# An antibody Fv against ThiS

The binder covers a patch of strands and adjoining loops on ThiS, a thiamine biosynthesis protein from Burkholderiales. All structures here are computed, and so is every verdict on whether binding rises, falls or holds.

Target: MSTHIQIFLDDQALSLPAPLSLADLLQAHQRAPESVATALNGMFVAREARAQTQLAHGDAVLLFKAIVGG

Starting binder: VH: EVQLVESGGGLVQPGGSLRLSCAASGFTLSNYDMHWVRQAPGKGLEWVASIYPPGDVTYYADSVKGRFTISADTSKNTAYLQMNSLRAEDTAVYYCARQEFTEGSGFWLAYWGQGTLVTVSS VL: DIQMTQSPSSLSASVGDRVTITCRASQSIYKYLAWYQQKPGKAPKLLIYSADKLQSGVPSRFSGSRSGTDFTLTISSLQPEDFATYYCQQHMGKSGTFGEGTKVEIK

Structure prediction before any mutation:
């Protein structure tokens, strides 16, 4: 059996197979990396850091509209 | 039927230790976050610790960090709370509870044990 | 940390009254709030989860609602068995924070 973690993505409570990066989460939810800004547990995570940012059981991910160019 | 039975409470001197047990039946412990929640005499509920057995993921309230350890033995279907360096303010009834989860609905504590009393006194 | 401010701390009411209890979260917790009832010497009992969903076996006179970070438990017609202490709990992620409780007493 695969290990699942339970996390929040905005107002959605999700159960997803682990290990899972923030980049993986966005791809699984069909979010283009440049279309959103992300915070993990209240802390901004830059687009470049998402692939190295592993999600843990109980994490809360917030998405915001990205401000392009500026 | 889902049941949780706490045991191991008692009278202990400050600085002492106790280990609480939460014996689970009617479900497989390894699939659920388990929580300890305490209630001092005449006071409200205070969350203490949780464990998610896949990966042994644990979280603690600041008031108990470094002194309490939550664990689970899935072969015995039992969760534990090891309490060290006990203080008078740790005096409380300790409940264990099973966390429910449903995608889209989140988390909540639907099943609770009867509680076990811990008294820390000289 | 997310703080839950519960009010009132106590209230007196008569059988048949409509009772309203409020919890306010210090930051957005979306719908991730539960309500519990506790009688003396007993474990808490879940009433409402996800802000407004009624737990199985709980009478329909109990209801929950949410407006932003404000959450309300309503008992539409108080019954003798409803005299108890009520707690809210936020449960967004790694820990749960309880409100301080509301004691509902006989007037």
């Amino acid at each position: 059996m695969s290990t699942h973690i339970q996390i929040f993505l905005d107002d959605q409570a999700l159960s997803l197979p682990a290990p899972l990066s923030l980049a993986d989460l966005l791809q699984a939810h069909q979010r283009a990396p440049e279309s959103v800004a992300t915070a993990l547990n209240g802390m901004f995570v830059a687009r470049e850091a998402r692939a190295q940012t592993q999600l843990a059981h109980g994490d809360a991910v917030l998405l915001f509209k990205a401000i392009v160019g500026g | 039927e889902v049941q949780l039975v706490e045991s191991g409470g008692g009278l202990v001197q400050p600085g002492g230790s106790l280990r609480l047990s939460c014996a689970a039946s009617g479900f497989t412990l390894s699939n659920y976050d388990m929580h300890w929640v305490r209630q001092a005499p005449g006071k409200g509920l205070e969350w203490v610790a949780s464990i998610y057995p896949p990966g042994d993921v644990t979280y603690y309230a600041d008031s108990v960090k470094g002194r309490f350890t939550i664990s689970a033995d899935t072969s015995k279907n039992t969760a534990y709370l090891q309490m060290n360096s006990l203080r008078a303010e740790d005096t409380a009834v300790y409940y264990c509870a099973r966390q429910e989860f449903t995608e889209g609905s989140g988390f909540w504590l639907a099943y609770w044990g009867q509680g076990t009393l811990v008294t820390v006194s000289s | 940390d997310i703080q839950m401010t519960q009010s009132p701390s106590s209230l007196s009411a008569s059988v048949g009254d409509r009772v309203t209890i409020t919890c306010r979260a210090s930051q957005s917790i979306y719908k991730y709030l539960a309500w519990y009832q506790q009688k003396p010497g007993k474990a808490p009992k879940l009433l409402i989860y996800s802000a407004d969903k009624l737990q199985s076996g709980v009478p329909s006179r109990f209801s929950g609602s949410r407006s932003g970070t404000d959450f309300t438990l309503t008992i539409s017609s108080l019954q003798p068995e409803d005299f108890a202490t009520y707690y809210c709990q936020q449960h967004m992620g790694k820990s749960g924070t309880f409100g301080e409780g509301t004691k509902v007493e006989i007037k």

Residues are numbered sequentially along each chain, not by an antibody scheme. Each candidate is built on the current lead and compared with it.

## Around target H57 and F8

Heavy-chain Y52 lies against target H57 and hydrogen-bonds to the target's H4 backbone. What does Y52->D do? Computed binding goes down sharply, and no reliable pose emerges. Aspartate is probably too short to replace the ring.

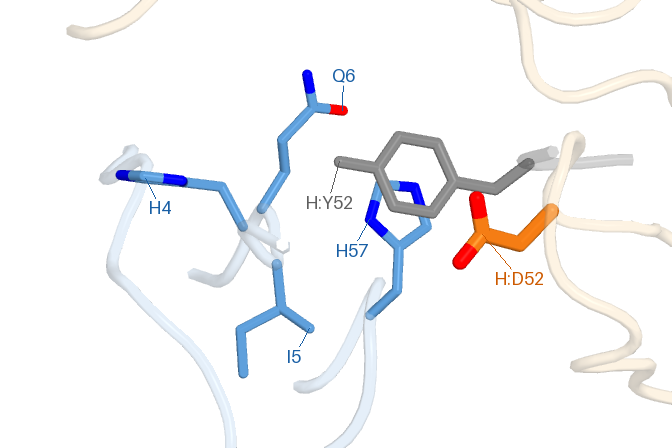
Heavy-chain Y52->D beside target H4 and H57, with the old side chain gray, the new one orange and target residues blue. Throughout, dashed lines are the polar contacts of just the one model drawn; only those that persist from model to model count as bonds in the text.

Light-chain Y32 packs against target F8 and A13 and hydrogen-bonds to the D11 and A13 backbone. How does Y32->F fare? It is a predicted gain and becomes the current lead. The hydrogen bonds disappear, while the ring rests on F8, D11 and A13. The hydroxyl may not have repaid the cost of shedding its water.

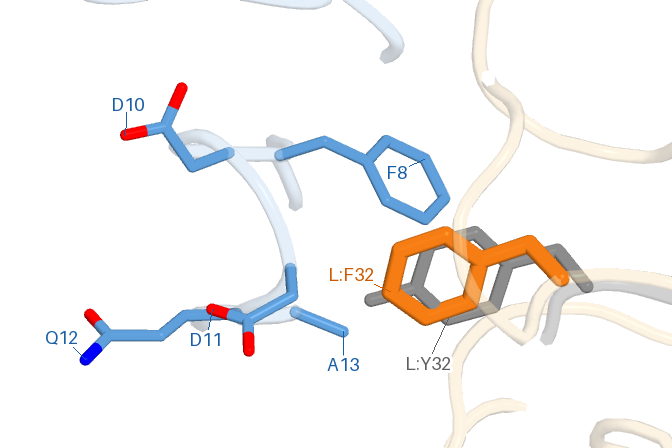
Light-chain Y32->F beside target F8, D11 and A13.

Heavy-chain D33 both hydrogen-bonds to target H57 and packs against it. What follows from D33->S? The swap is expected to hurt badly. Serine keeps a hydrogen bond but loses the packing, and light-chain K94 loses its backbone bond to target G58. Aspartate's size or charge probably matters beside the histidine.

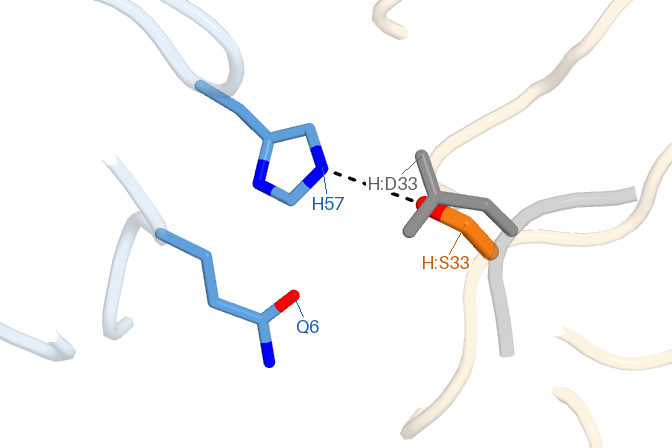
Heavy-chain D33->S beside target Q6 and H57.

Heavy-chain P54 and T58 make no steady contact, while light-chain H91 grazes target F8 and M92 packs against it. What happens with heavy-chain P54->E/T58->P plus light-chain H91->S/M92->R? The predicted loss is large, with no dependable pose. A charge beside F8 or a proline distorting the backbone could be responsible, but the swaps cannot be separated.

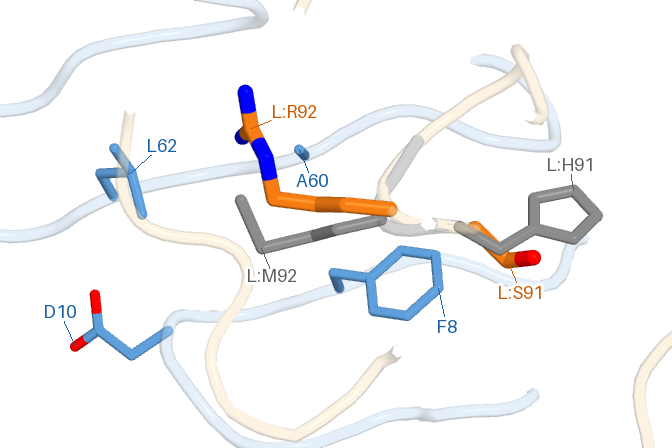
Light-chain H91->S/M92->R laid onto the earlier pose, near target F8, A60 and L62.

## The heavy-chain loops

Heavy-chain F101, in CDR-H3, spans target Q6, A13, L14 and S15. What is the effect of F101->V? It is computed to be strongly unfavorable, and the model finds no convincing pose. Valine is hydrophobic too, but presumably too small to cover this stretch.

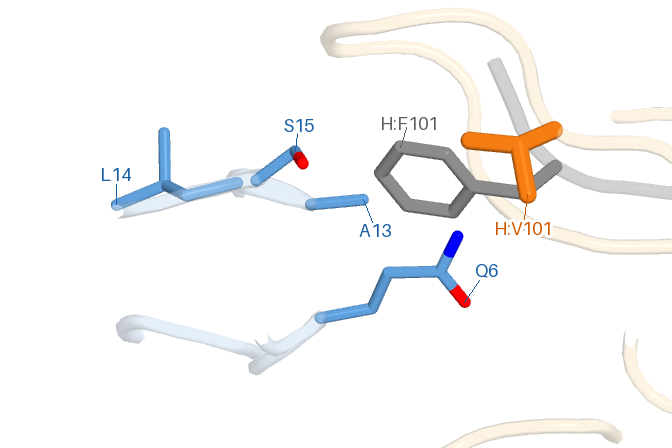
Heavy-chain F101->V beside target Q6, A13, L14 and S15.

Besides F101, heavy-chain E103 lies along target L14 and S15, bonding to the S15 backbone, and heavy-chain Y59 bonds to the target's H57 backbone. Light-chain G93 skims target F8 and G58. How does heavy-chain Y59->D/F101->M/E103->L with light-chain G93->T compare? Computed binding drops steeply, and the pose is uncertain. Three contacting side chains change together, so none can be singled out.

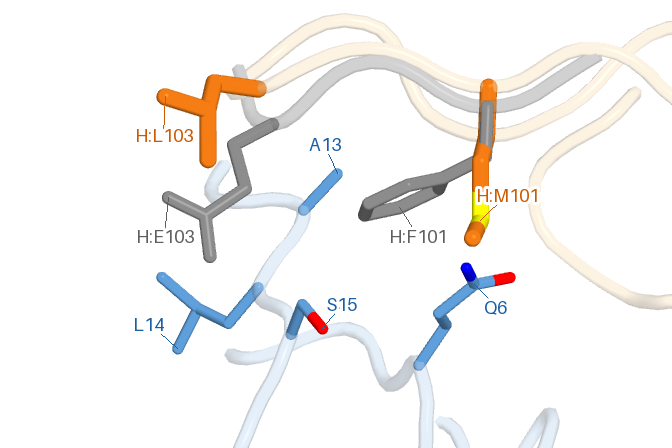
Heavy-chain F101->M/E103->L laid onto the earlier pose, near target Q6, A13, L14 and S15.

What about heavy-chain Y52->L, at the tyrosine linking target H4 and H57? A large loss is predicted. Leucine still meets H57 but cannot bond to H4, and light-chain K94 loses its backbone bond to target G58. Hydrophobic bulk alone seems insufficient.

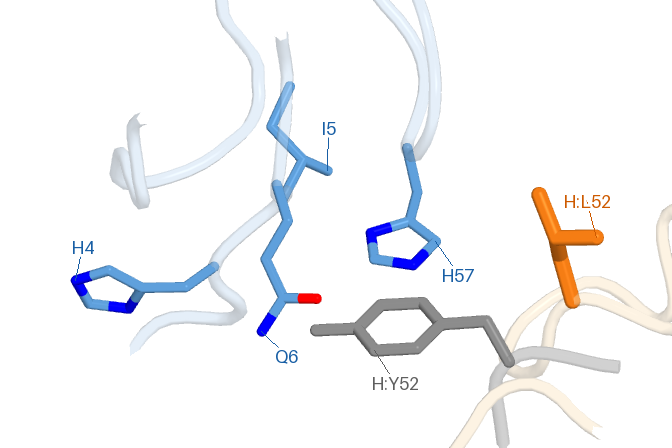
Heavy-chain Y52->L beside target H4 and H57.

And heavy-chain Y52->R, facing the same two residues? This too is expected to hurt greatly. Arginine keeps both the H4 bond and the H57 packing, so the contacts do not explain the result. Its flexibility or charge may suit the site less well than a neutral ring.

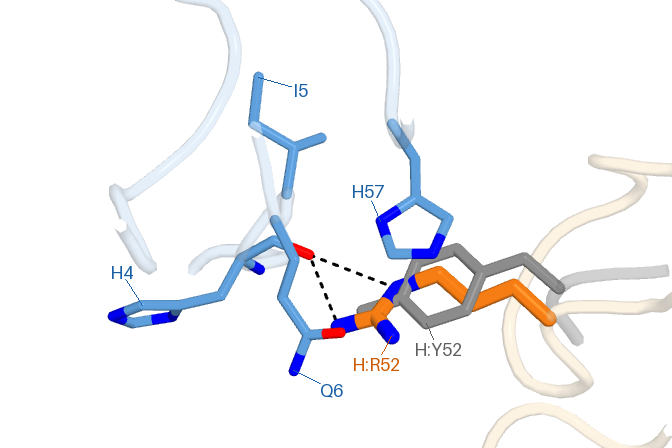
Heavy-chain Y52->R beside target H4 and H57.

## The light chain at target F8

Light-chain A51 has no steady target contact, and M92 rests on target F8. What comes of A51->T/M92->F? Computed binding goes up, and both swaps enter the current lead. F92 reaches target A60 and L62 as well as F8, while T51 makes no lasting contact. Fuller coverage of this hydrophobic patch is the likely reason, though neither swap is tested alone.

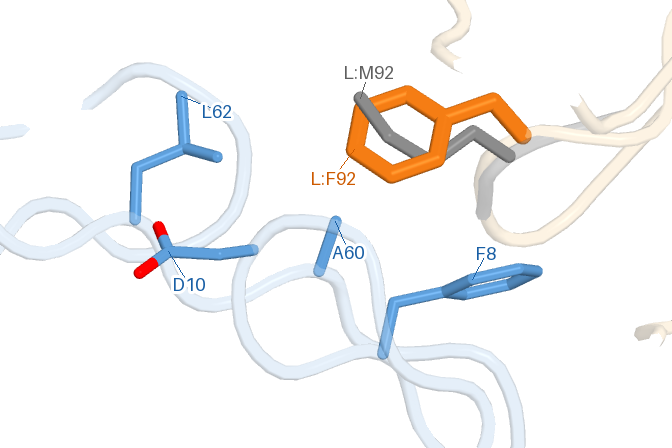
Light-chain M92->F beside target F8, A60 and L62.

## The heavy chain at target H4 and H57

Heavy-chain Y52 still bonds to target H4 and leans on H57. Where does Y52->S leave the design? Computed binding falls a long way. Serine touches and hydrogen-bonds to H57, and light-chain F32 picks up target Q12, but the H4 bond is gone. So small a residue probably cannot fill the ring's place.

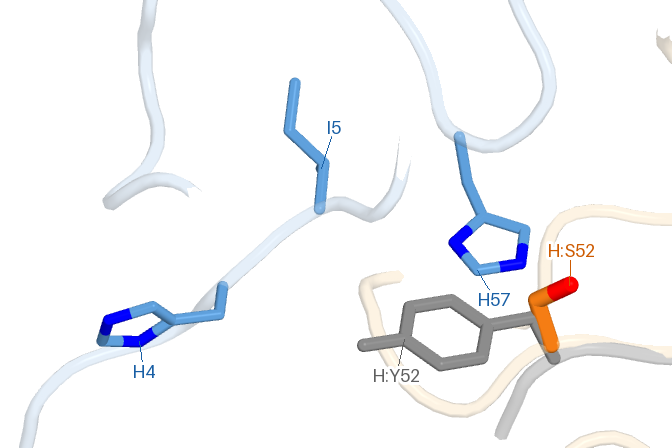
Heavy-chain Y52->S beside target H4 and H57.

How does heavy-chain Y52->L behave at that site now that the current lead carries light-chain T51 and F92? Again it is a large predicted loss. Leucine keeps only the H57 packing. Taken together, the swaps here suggest a need for tyrosine's combination of flat ring and hydroxyl.

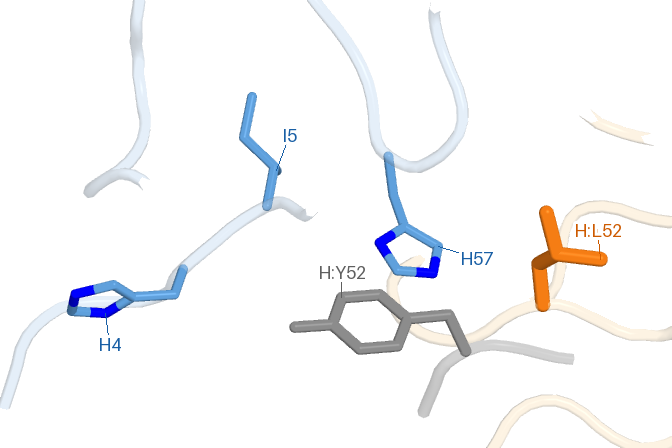
Heavy-chain Y52->L beside target H4, I5 and H57.

## The light chain around target D10 and D11

Light-chain Y30 covers target D10, D11 and L62, and heavy-chain P54 brushes target T3. What results from heavy-chain P54->D with light-chain Y30->K? The pair is computed to be highly unfavorable. The pose shifts: K30 keeps D10 and D11 but loses L62, D54 grazes target M1, and heavy-chain E103 no longer packs against target S15. Either the lost L62 contact or a loosened CDR-H2 might be the cause.

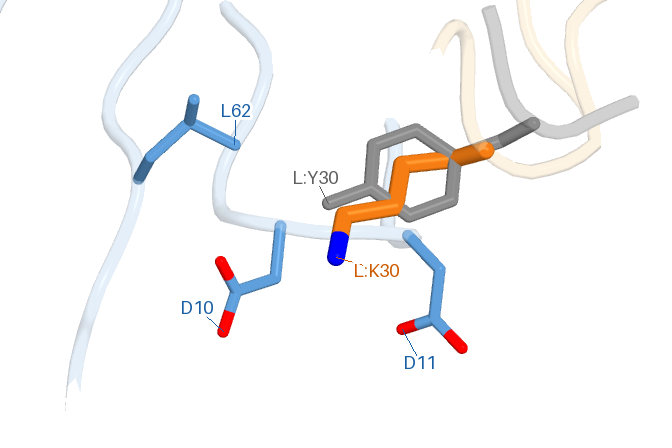
Light-chain Y30->K beside target D10, D11 and L62.

Light-chain F32 and F92 share target F8, with F32 also on D11 and A13, and F92 on A60 and L62. What does F32->R/F92->R do? It is expected to hurt severely. R32 retains only F8, R92 merely skims F8, G58 and A60, and heavy-chain E103 loses its packing with target S15. Two charged side chains appear poorly suited to this hydrophobic patch, despite the acids nearby.

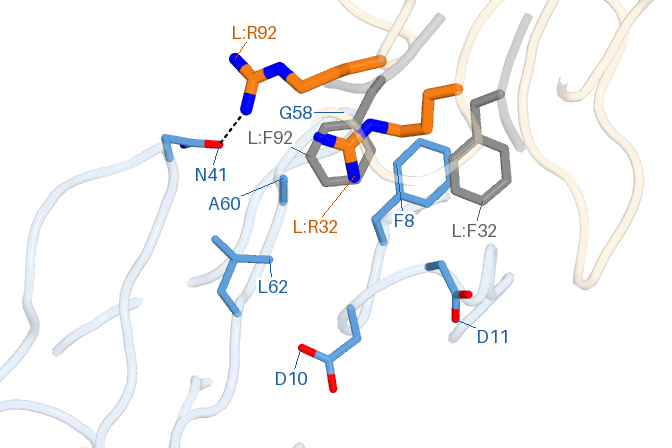
Light-chain F32->R/F92->R near target F8, D11, A60 and L62.

## The strand at target A13 to S15

How does heavy-chain F101->H fare, replacing the ring that covers target Q6 and A13 to S15? Computed binding goes down heavily. H101 only brushes Q6. Light-chain F32 gains target Q12, but heavy-chain E103's packing with S15 and light-chain K94's backbone bond to G58 are lost. A smaller, polar ring seems unable to lie along this surface.

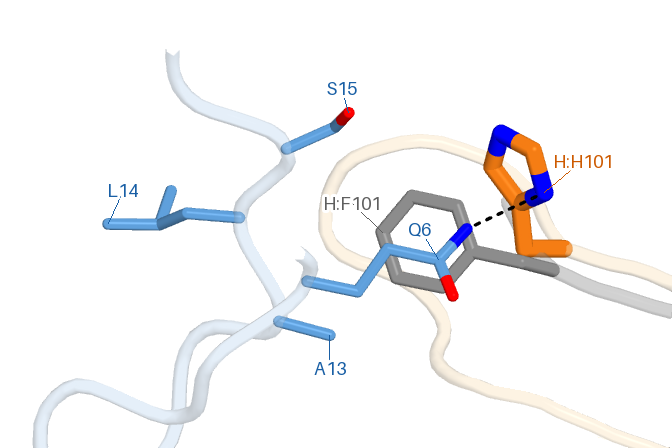
Heavy-chain F101->H beside target Q6, A13, L14 and S15.

What of heavy-chain F101->K over the same stretch? Another large loss is predicted. Lysine also just grazes target Q6, and light-chain K94's backbone bond to target G58 breaks. A new bond from heavy-chain Q99 to Q6 and light-chain F32's contact with target Q12 do not compensate. The site apparently wants a broad, nonpolar face.

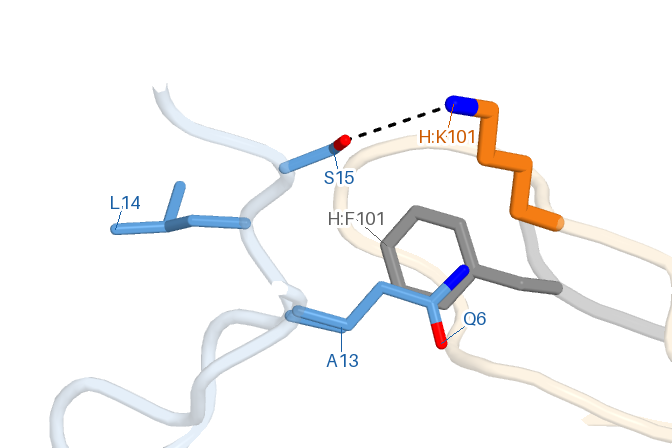
Heavy-chain F101->K beside target Q6, A13, L14 and S15.

## The rim and beyond

Heavy-chain G55 makes no steady contact, and T102 skims target A13. Light-chain Y30 covers target D10, D11 and L62, while K94 packs against target G58, bonds to its backbone and forms a salt bridge with D59. What happens with heavy-chain G55->Q/T102->E plus light-chain Y30->R/K94->R?

The combination is computed to be favorable and becomes the current lead. R30 keeps all three contacts and adds a salt bridge to D11. Q55 reaches target T3, while E102 still only skims A13. R94 keeps the backbone bond and salt bridge but gives up the G58 packing, which heavy-chain F107 gains. The added charge pair and wider footprint plausibly help, but no single swap can take the credit.

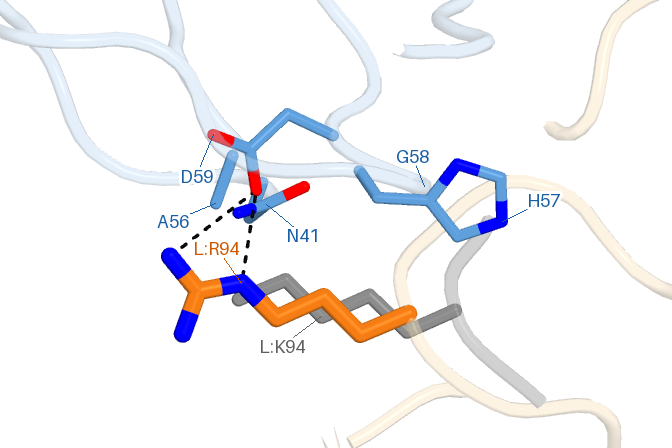
Light-chain K94->R beside target H57, G58 and D59.

Neither heavy-chain A110 nor light-chain D52 steadily touches the target. What is the effect of A110->G with D52->S? Computed binding is essentially unchanged, so the current lead stays. The new residues make no steady contact either, which probably explains it.

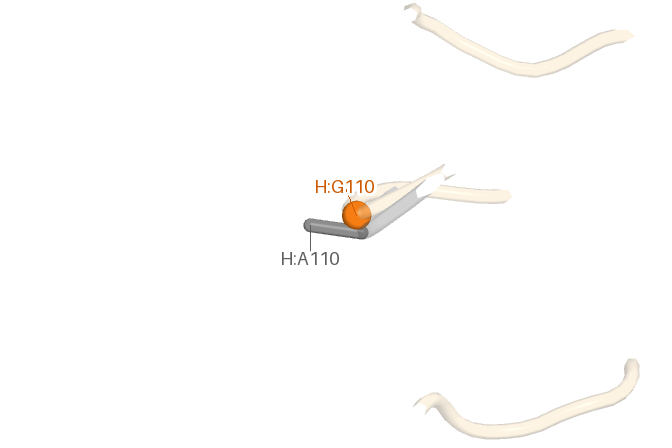
Heavy-chain A110->G, with no target residue close enough to be drawn.

## What the target wants

The best design carries heavy-chain G55->Q/T102->E and light-chain Y30->R/Y32->F/A51->T/M92->F/K94->R. Its modelled interface is confident, and its predicted binding is far better than the starting binder's.

Final binder: VH: EVQLVESGGGLVQPGGSLRLSCAASGFTLSNYDMHWVRQAPGKGLEWVASIYPPQDVTYYADSVKGRFTISADTSKNTAYLQMNSLRAEDTAVYYCARQEFEEGSGFWLAYWGQGTLVTVSS VL: DIQMTQSPSSLSASVGDRVTITCRASQSIRKFLAWYQQKPGKAPKLLIYSTDKLQSGVPSRFSGSRSGTDFTLTISSLQPEDFATYYCQQHFGRSGTFGEGTKVEIK

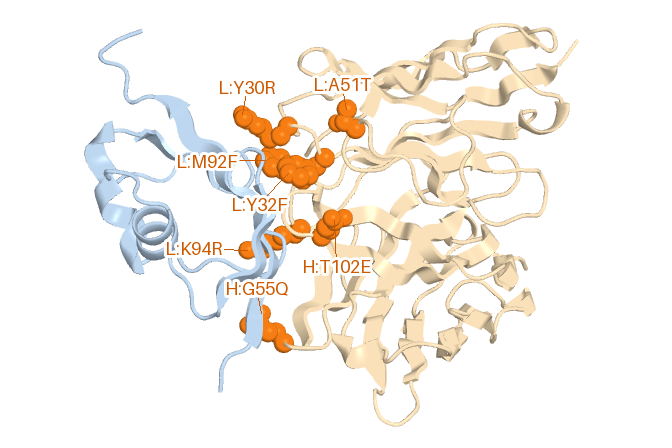
The final complex, with the target pale blue, the binder pale orange and the side chains that differ from the start as orange spheres.

The predictions favor aromatic rings at the center: heavy-chain F101 across target Q6 and A13 to S15, and light-chain F32 and F92 around target F8. Beside target H57 they favor heavy-chain D33 and Y52, each both packing and hydrogen-bonding. Heavy-chain Y59, E103, G104 and F107 complete this core, though none was varied alone.

At the rim, the best model pairs light-chain R30 and R94 with target D11 and D59, and sets heavy-chain Q55 against target T3. That evidence comes from one combined candidate.

The predictions argue against smaller, polar or charged replacements for heavy-chain Y52 and F101, against serine for heavy-chain D33, and against two arginines in place of the rings around target F8.